# Substitutions in a minibinder directed at TonB

Target, the energy transducer TonB from Providencia: MIKQKEQEQKSDDVKQEQRVGKNDSQSYAAGQAGAQRTTSVGNATDSNYQSYIDKLRSEIERHKRYPRKARNTNVQGTVLVNFTLTPLGEITKVSIEKSSMHVQLDEAALAATLKSRSVGVPPEGLRKQHTLEIKFKL

Starting minibinder, 72 residues: SVAAEIDRLLAQLKAALQRPNTAATRRRISQIVGQIENLLEANPYGFPDARAELRGYKERHGDKILAYIESQ

Here is the predicted structure of the unmutated complex.
């Protein structure tokens, strides 16, 4: 029945709530690169933020494609991608924060992030800039 | 105007996406996308048609639209 990730009161098709999220431009958190996804429990605000980030990661993972050359030569690595969320949750300003040291994996990570759609309006107070790991393992 | 500049950049993006997929074309595409995104950031709720058009290009042509850091 319900999973605990169901609480985004998502108003996806309903585009008229545009006043949300204008406060999150000042919330700037350091050190989000590669942070473990194990969350502190017991705080609904933290749970909402983590639920949103999990959706965002899943959306990026949905578009991740292991490059054929990299797979055929057993190239693996991790790319840290930086981006900015708009008030409506679109991903913009995509760049590499930390290269995997393999151009083809870096390009695949950028492509996956660029193809990703908004997963909904970000919860109020969520920071705008994010860094996520994109792992390429066989 | 900003709207006119976004429209011009979207036309340039459409034309660039039709060219052969070379490293130079991908860099040009990334530059155009960055310019559009900068203009859209100045009005985060404006230009819904332009946003939809850009999103469509990103979805269909993400492999060509690379926004990685070349050594700055």

The site on TonB comprised a helical face running from Gln104 to Lys115, strand residues including Glu90 to Lys93, loop residues Pro87, Leu88 and Arg117, and the stretch from Arg65 to Lys69. All structures and outcomes described here were computed from models of the interface, and none was measured. Each variant was compared with the parent sequence, the best binder up to that point.

## Lys58→Leu

For this binder, Lys58→Leu was predicted to hinder binding. The substitution removed a positive charge from helix 3. Neither the starting design nor the variant could be placed reliably on TonB, so contacts offered no explanation.

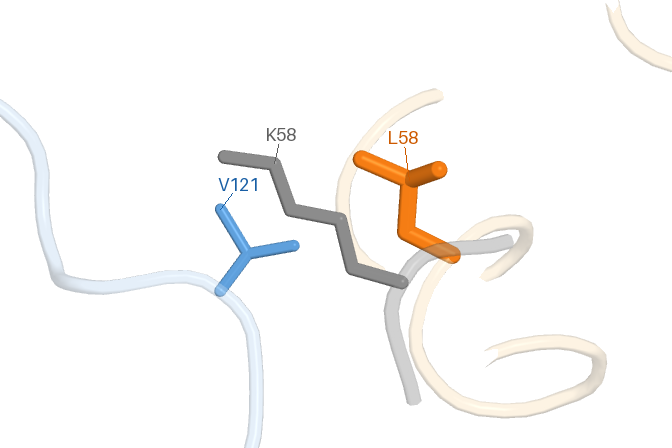
Lys58→Leu near TonB Val121, with the parent laid onto the variant's pose, the old side chain in gray, the new in orange and target residues in blue. Dashes in these pictures mark polar contacts in a single prediction; the description keeps to bonds found in a majority of the models.

## Ile32→Leu

Edited by Ile32→Leu, the binder was expected to bind TonB more strongly. The complex now had a credible arrangement, although Leu32, in helix 2, made no lasting target contact. Leucine's greater helix propensity may have helped indirectly. This variant became the parent sequence.

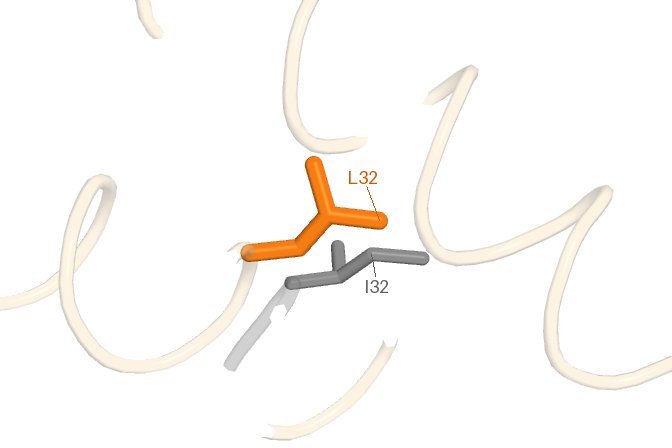
Ile32→Leu, with no target residue close enough to draw.

## Lys58→Leu with Leu32 in place

Predicted binding after Lys58→Leu was far worse than that of the parent sequence. The helix 3 lysine had grazed TonB Ile91, Leu114 and Lys115, whereas the variant had no dependable placement. Lysine's reach or charged tip may have mattered more than those light contacts suggested.

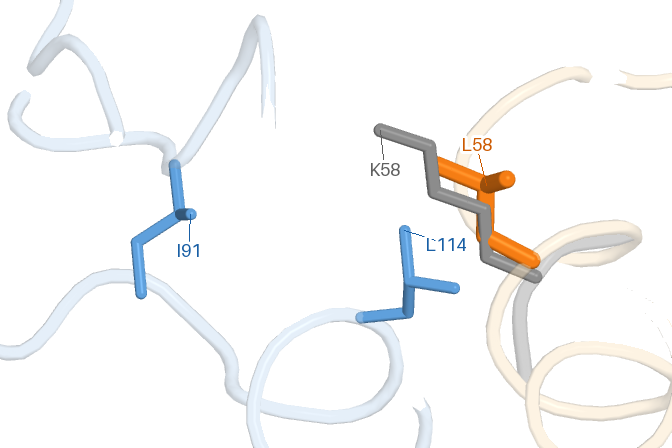
Lys58→Leu laid onto the parent's pose, beside TonB Ile91 and Leu114.

## Glu37→Val

The Glu37→Val variant, set against the parent sequence, was modelled as a much weaker binder. In helix 2, the glutamate had rested against TonB Thr92 and hydrogen-bonded to the backbone of TonB Lys93. With valine, the binder's position became uncertain, perhaps because a short, β-branched residue suited neither the helix nor this polar strand.

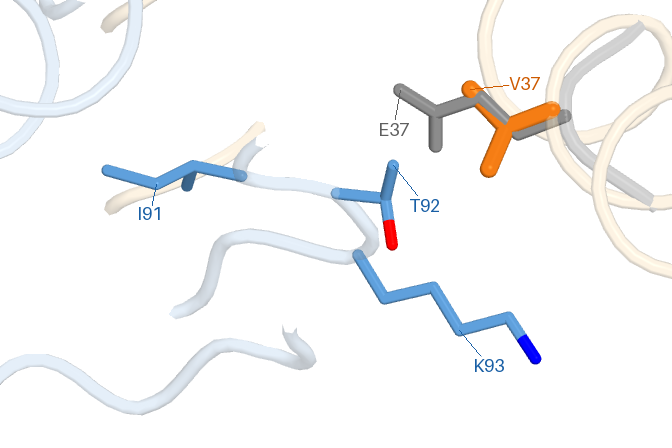
Glu37→Val laid onto the parent's pose, beside TonB Ile91, Thr92 and Lys93.

## Asn43→His

The computed interaction of the Asn43→His variant lost considerable strength against the parent sequence. This loop asparagine had no persistent target contact, yet its replacement left the binding mode unresolved. An effect on the loop's shape was possible.

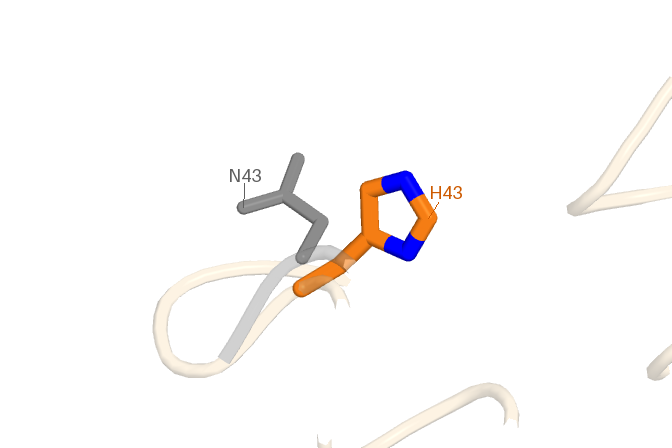
Asn43→His, with no target residue within drawing distance.

## Gly46→Ala

Gly46→Ala was predicted to hinder binding severely. The glycine, in the same binder loop, also lacked a steady target partner, and the variant could not be positioned with confidence. The loop may have needed a backbone conformation that glycine adopts more easily than alanine.

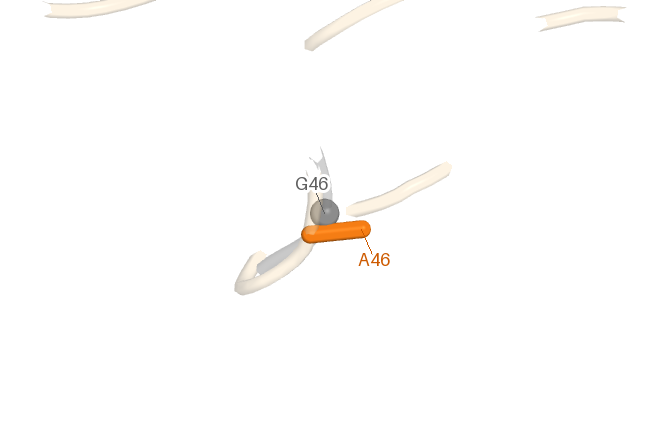
Gly46→Ala, with no target residue near enough to show.

## Ser30→Ala

With Ser30→Ala, the binder was expected to bind less strongly. The helix 2 serine had not consistently touched TonB, and the variant lacked a reliable placement. The contacts did not explain this loss.

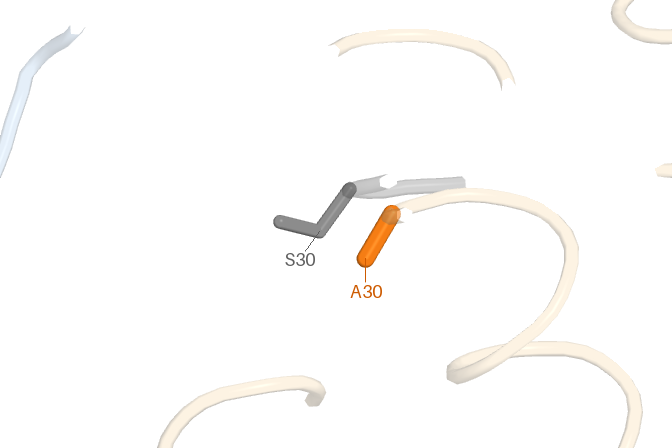
Ser30→Ala, with no target residue in range.

## Tyr68→Trp

Predicted binding after Tyr68→Trp was far better than that of the parent sequence. The helix 3 tyrosine had made no stable contact, whereas tryptophan lay against TonB Glu107, plausibly because its larger ring bridged the gap.

The binder also shifted, bringing its Arg55, His61 and Ile65 against TonB Arg117, Leu114 and Glu107, respectively, while its Glu59 lost a salt bridge to TonB Arg117. The benefit may therefore have been spread along the helix. This variant, carrying Ile32→Leu + Tyr68→Trp, became the parent sequence.

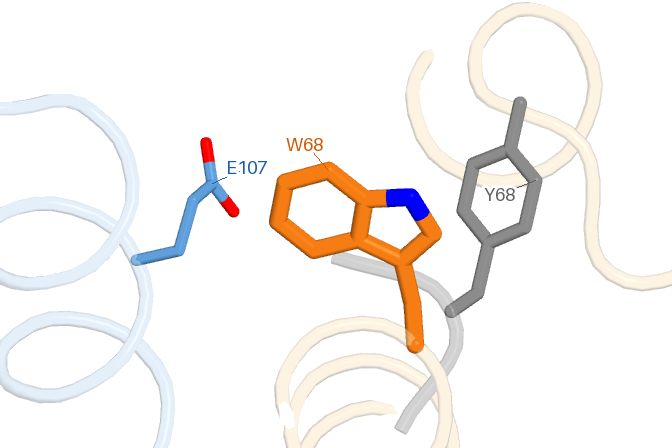
Tyr68→Trp beside TonB Glu107.

## Leu66→Ile

The Leu66→Ile variant was modelled as roughly equivalent to the parent sequence and was not kept. From helix 3, leucine had contacted TonB Arg65 and Ala111, while isoleucine retained only Ala111. A similarly sized aliphatic group over that alanine apparently sufficed.

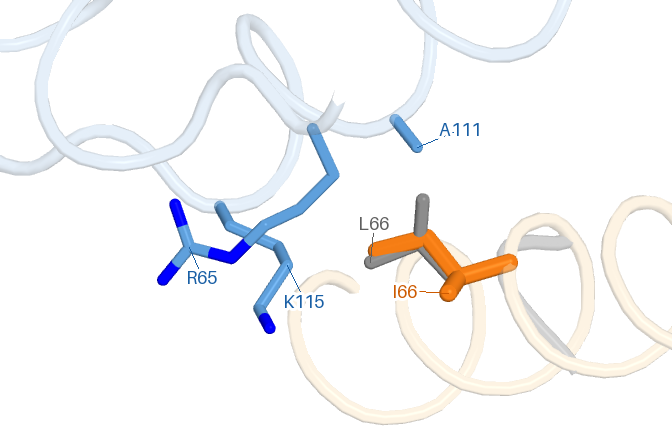
Leu66→Ile beside TonB Arg65, Ala111 and Lys115.

## Arg55→Lys

The computed interaction of the Arg55→Lys variant kept about the strength of the parent sequence. The helix 3 arginine had formed a salt bridge with TonB Glu90 while lying against the like-charged TonB Arg117. Lysine stayed against Arg117 but exchanged the bridge for hydrogen bonds to the target backbone at Leu114 and Ser116, and binder Glu59 regained its bridge to Arg117. These changes seemed to cancel, and Arg55 was retained.

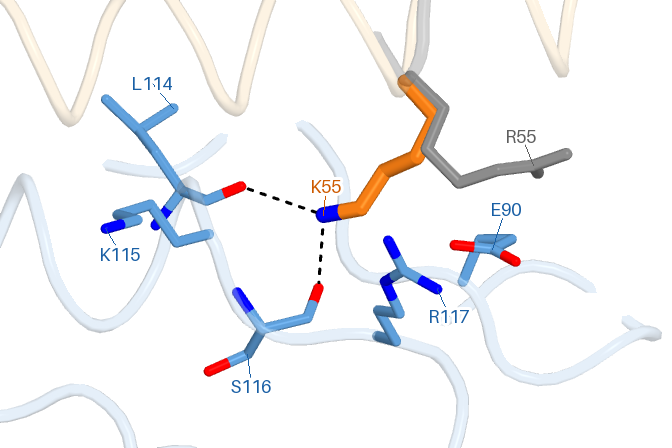
Arg55→Lys beside TonB Glu90 and Leu114 to Arg117.

## Glu70→Trp

For this binder, Glu70→Trp was predicted to hinder binding greatly. The glutamate, late in helix 3, had held TonB Arg68 through a salt bridge, close packing and a hydrogen bond to its backbone. Tryptophan found no steady partner, which probably explained much of the loss.

As the binder moved, its His61 left TonB Leu114, and its Ile65 traded TonB Glu107 and Leu110 for Leu114. New contacts from binder Glu59 to TonB Arg117 and binder Leu66 to TonB Glu107 did not compensate.

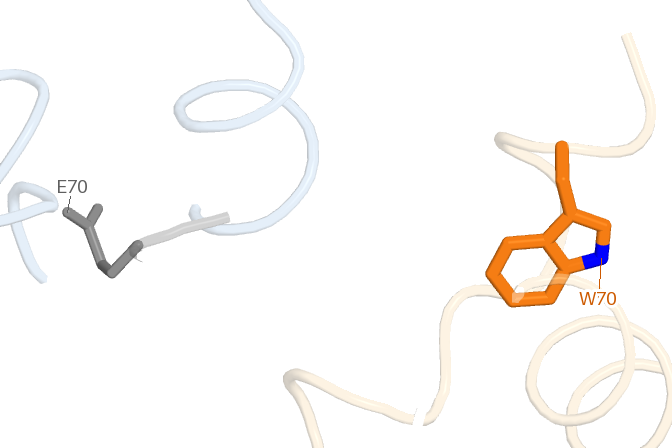
Glu70→Trp, with the parent laid onto the variant's pose and no target residue close enough to draw.

## Glu37→Gln

Edited by Glu37→Gln, the binder was expected to bind about as strongly, and the parent sequence stood. Glutamine preserved the helix 2 contact with TonB Thr92 but not the hydrogen bond to TonB Lys93, and a shift cost binder Glu70 its salt bridge to TonB Arg68. Taken with the valine result, this suggested that length and polarity mattered more here than charge.

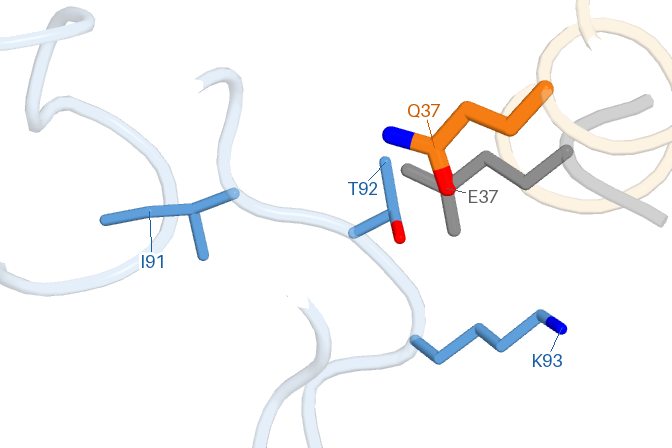
Glu37→Gln beside TonB Ile91, Thr92 and Lys93.

## Lys58→Tyr

Predicted binding after Lys58→Tyr was far worse than that of the parent sequence. The lysine had been hydrogen-bonded to the backbone of TonB Ile91, whereas tyrosine leaned on TonB Leu114. In the altered pose, binder Glu37 lost TonB Thr92 and Lys93, and binder Arg55 lost its salt bridge to TonB Glu90. Like the leucine results, this suggested that the flexible amine helped hold the binder against the strand.

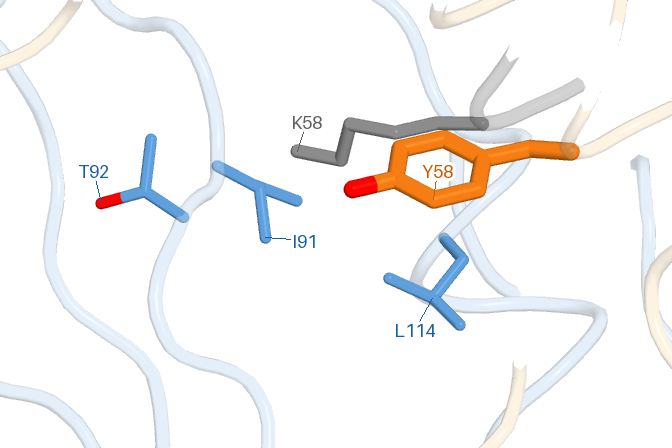
Lys58→Tyr beside TonB Ile91, Thr92 and Leu114.

## Ile69→Arg

Set against the parent sequence, the Ile69→Arg variant was a much weaker binder in the prediction. The helix 3 isoleucine had nestled among TonB Pro67, Glu107 and Ala108, and arginine left no convincing bound arrangement. A long, charged side chain probably fitted this compact patch poorly, despite the nearby glutamate.

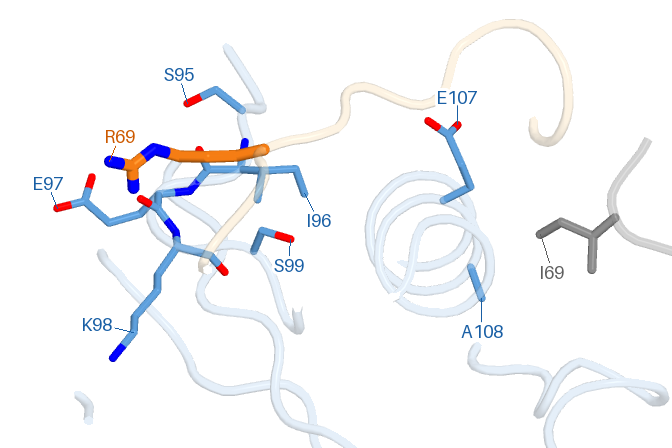
Ile69→Arg laid onto the parent's pose, beside TonB Ser95 to Ser99, Glu107 and Ala108.

## Gln72→Met

The modelled interaction of the Gln72→Met variant roughly matched the parent sequence in strength. The binder's terminal glutamine had only brushed TonB Lys69 and Gln104, while methionine settled against the latter. Closer contact at a presumably mobile chain end seemed to add little, and the substitution was not kept.

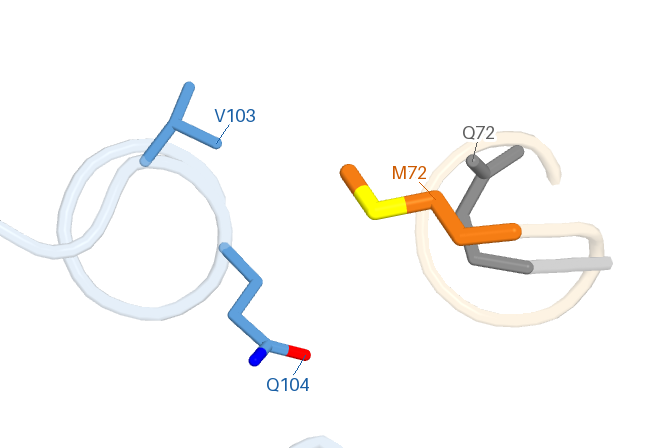
Gln72→Met beside TonB Val103 and Gln104.

## Glu41→Trp

Glu41→Trp was predicted to hinder binding substantially. The helix 2 glutamate had formed a salt bridge with TonB Lys93. In a shifted pose, tryptophan lay instead along TonB Thr84 to Pro87 and Lys128. This broader contact apparently could not replace the charge pair or the original alignment.

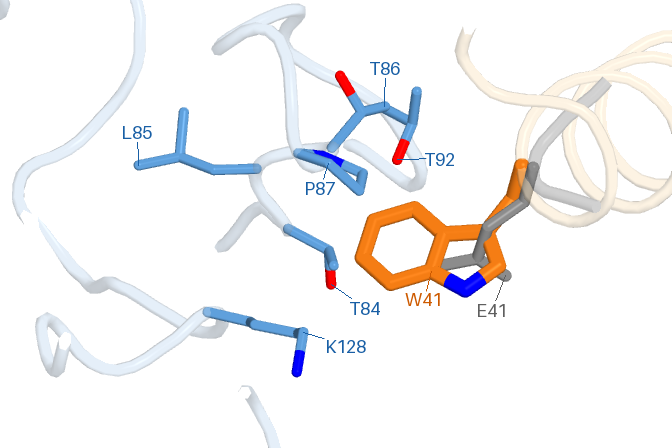
Glu41→Trp, with the parent laid onto the variant's pose, beside TonB Thr84 to Pro87, Thr92 and Lys128.

## Asn38→Asp

With Asn38→Asp, the binder was expected to bind about as strongly as before. A glancing contact from helix 2 to TonB Lys93 became a salt bridge. It may have been redundant, since binder Glu41 already paired with that lysine, and Asn38 was retained.

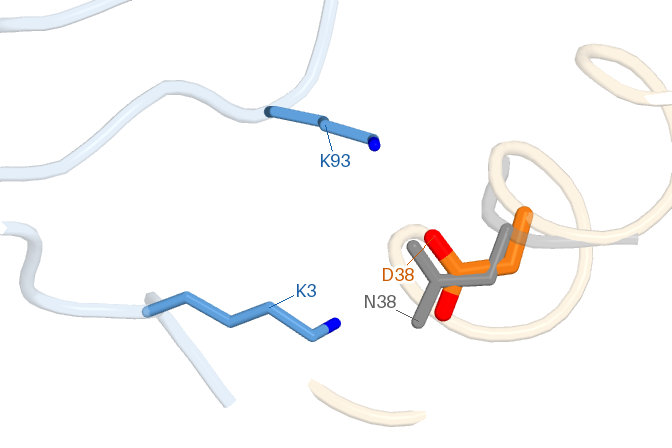
Asn38→Asp beside TonB Lys3 and Lys93.

## Leu66→Phe

Computed binding after Leu66→Phe was far worse than that of the parent sequence. Leucine had fitted against TonB Arg65 and Ala111, but the variant could not be reliably placed. Because isoleucine had been tolerated, the aromatic ring was probably too bulky for the space between the helices.

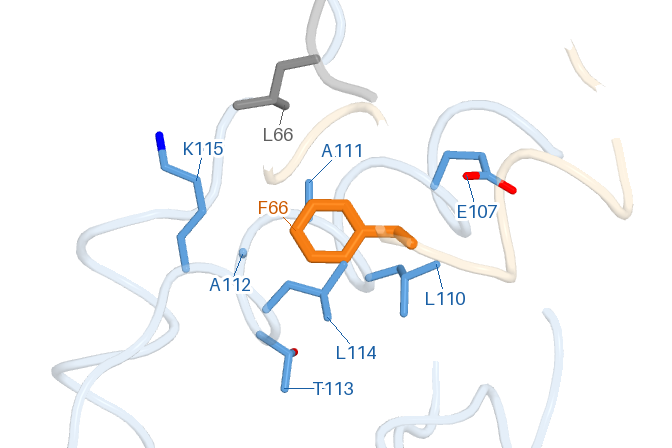
Leu66→Phe laid onto the parent's pose, beside TonB Glu107 and Leu110 to Lys115.

## His61→Val

The His61→Val variant was predicted to be about as good a binder as the parent sequence and was not adopted. The helix 3 histidine had rested on TonB Leu114, which the shorter valine only skimmed. A shift allowed a backbone hydrogen bond between binder Gln72 and TonB Lys69, possibly offsetting the looser fit.

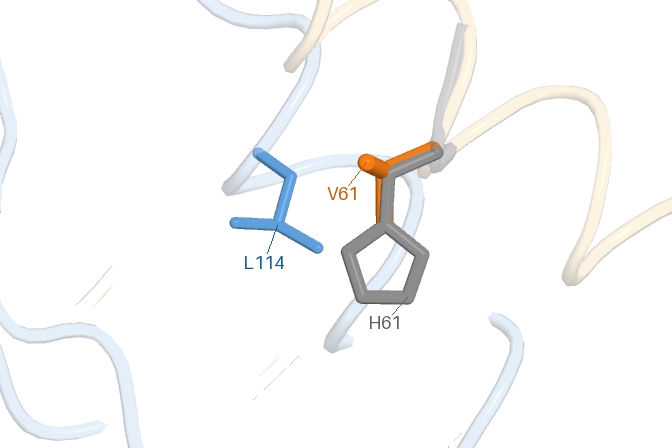
His61→Val beside TonB Leu114.

## Ile32→Leu + Tyr68→Trp

The best design carried Ile32→Leu + Tyr68→Trp. Its interface was modelled with confidence, and its predicted binding was far better than that of the starting design.

Final sequence: SVAAEIDRLLAQLKAALQRPNTAATRRRISQLVGQIENLLEANPYGFPDARAELRGYKERHGDKILAWIESQ

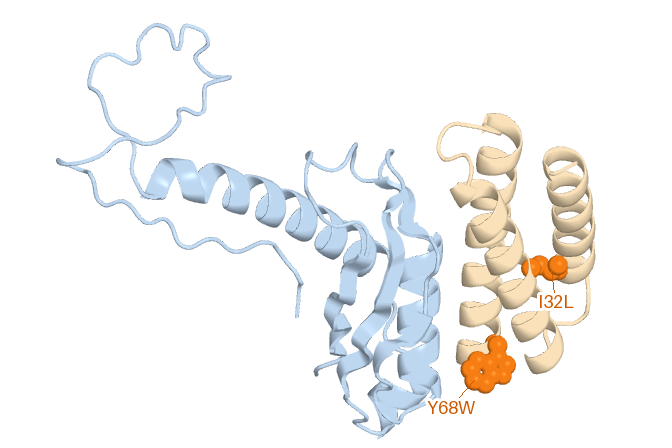
The final complex, with TonB in pale blue, the binder in pale orange and its Leu32 and Trp68 side chains as orange spheres.

The predictions favored a binder whose helix 3 presented nonpolar side chains to the TonB surface around Glu107 to Ala111: tryptophan at position 68, leucine or isoleucine at 66, and isoleucine at 69. Binder Ile65 shared this surface, and binder Pro44 and Tyr45 covered the TonB Pro87 loop, although these were not varied.

Around this core, the models favored polar pairings: binder Glu70 with TonB Arg68, binder Glu41 with TonB Lys93, and binder Lys58 with the backbone of TonB Ile91. An untested salt bridge also joined binder Asp63 to TonB Lys115. Binder position 37 accepted glutamate or glutamine and position 55 arginine or lysine, while 38, 61 and 72 tolerated the alternatives tried.

Away from the target, the predictions favored Leu32, Ser30, Asn43 and Gly46 in the binder. At the interface, they disfavored aromatic bulk at 66, arginine at 69, and nonpolar or aromatic replacements for the polar side chains at 37, 41, 58 and 70, even where a replacement made new contacts with TonB.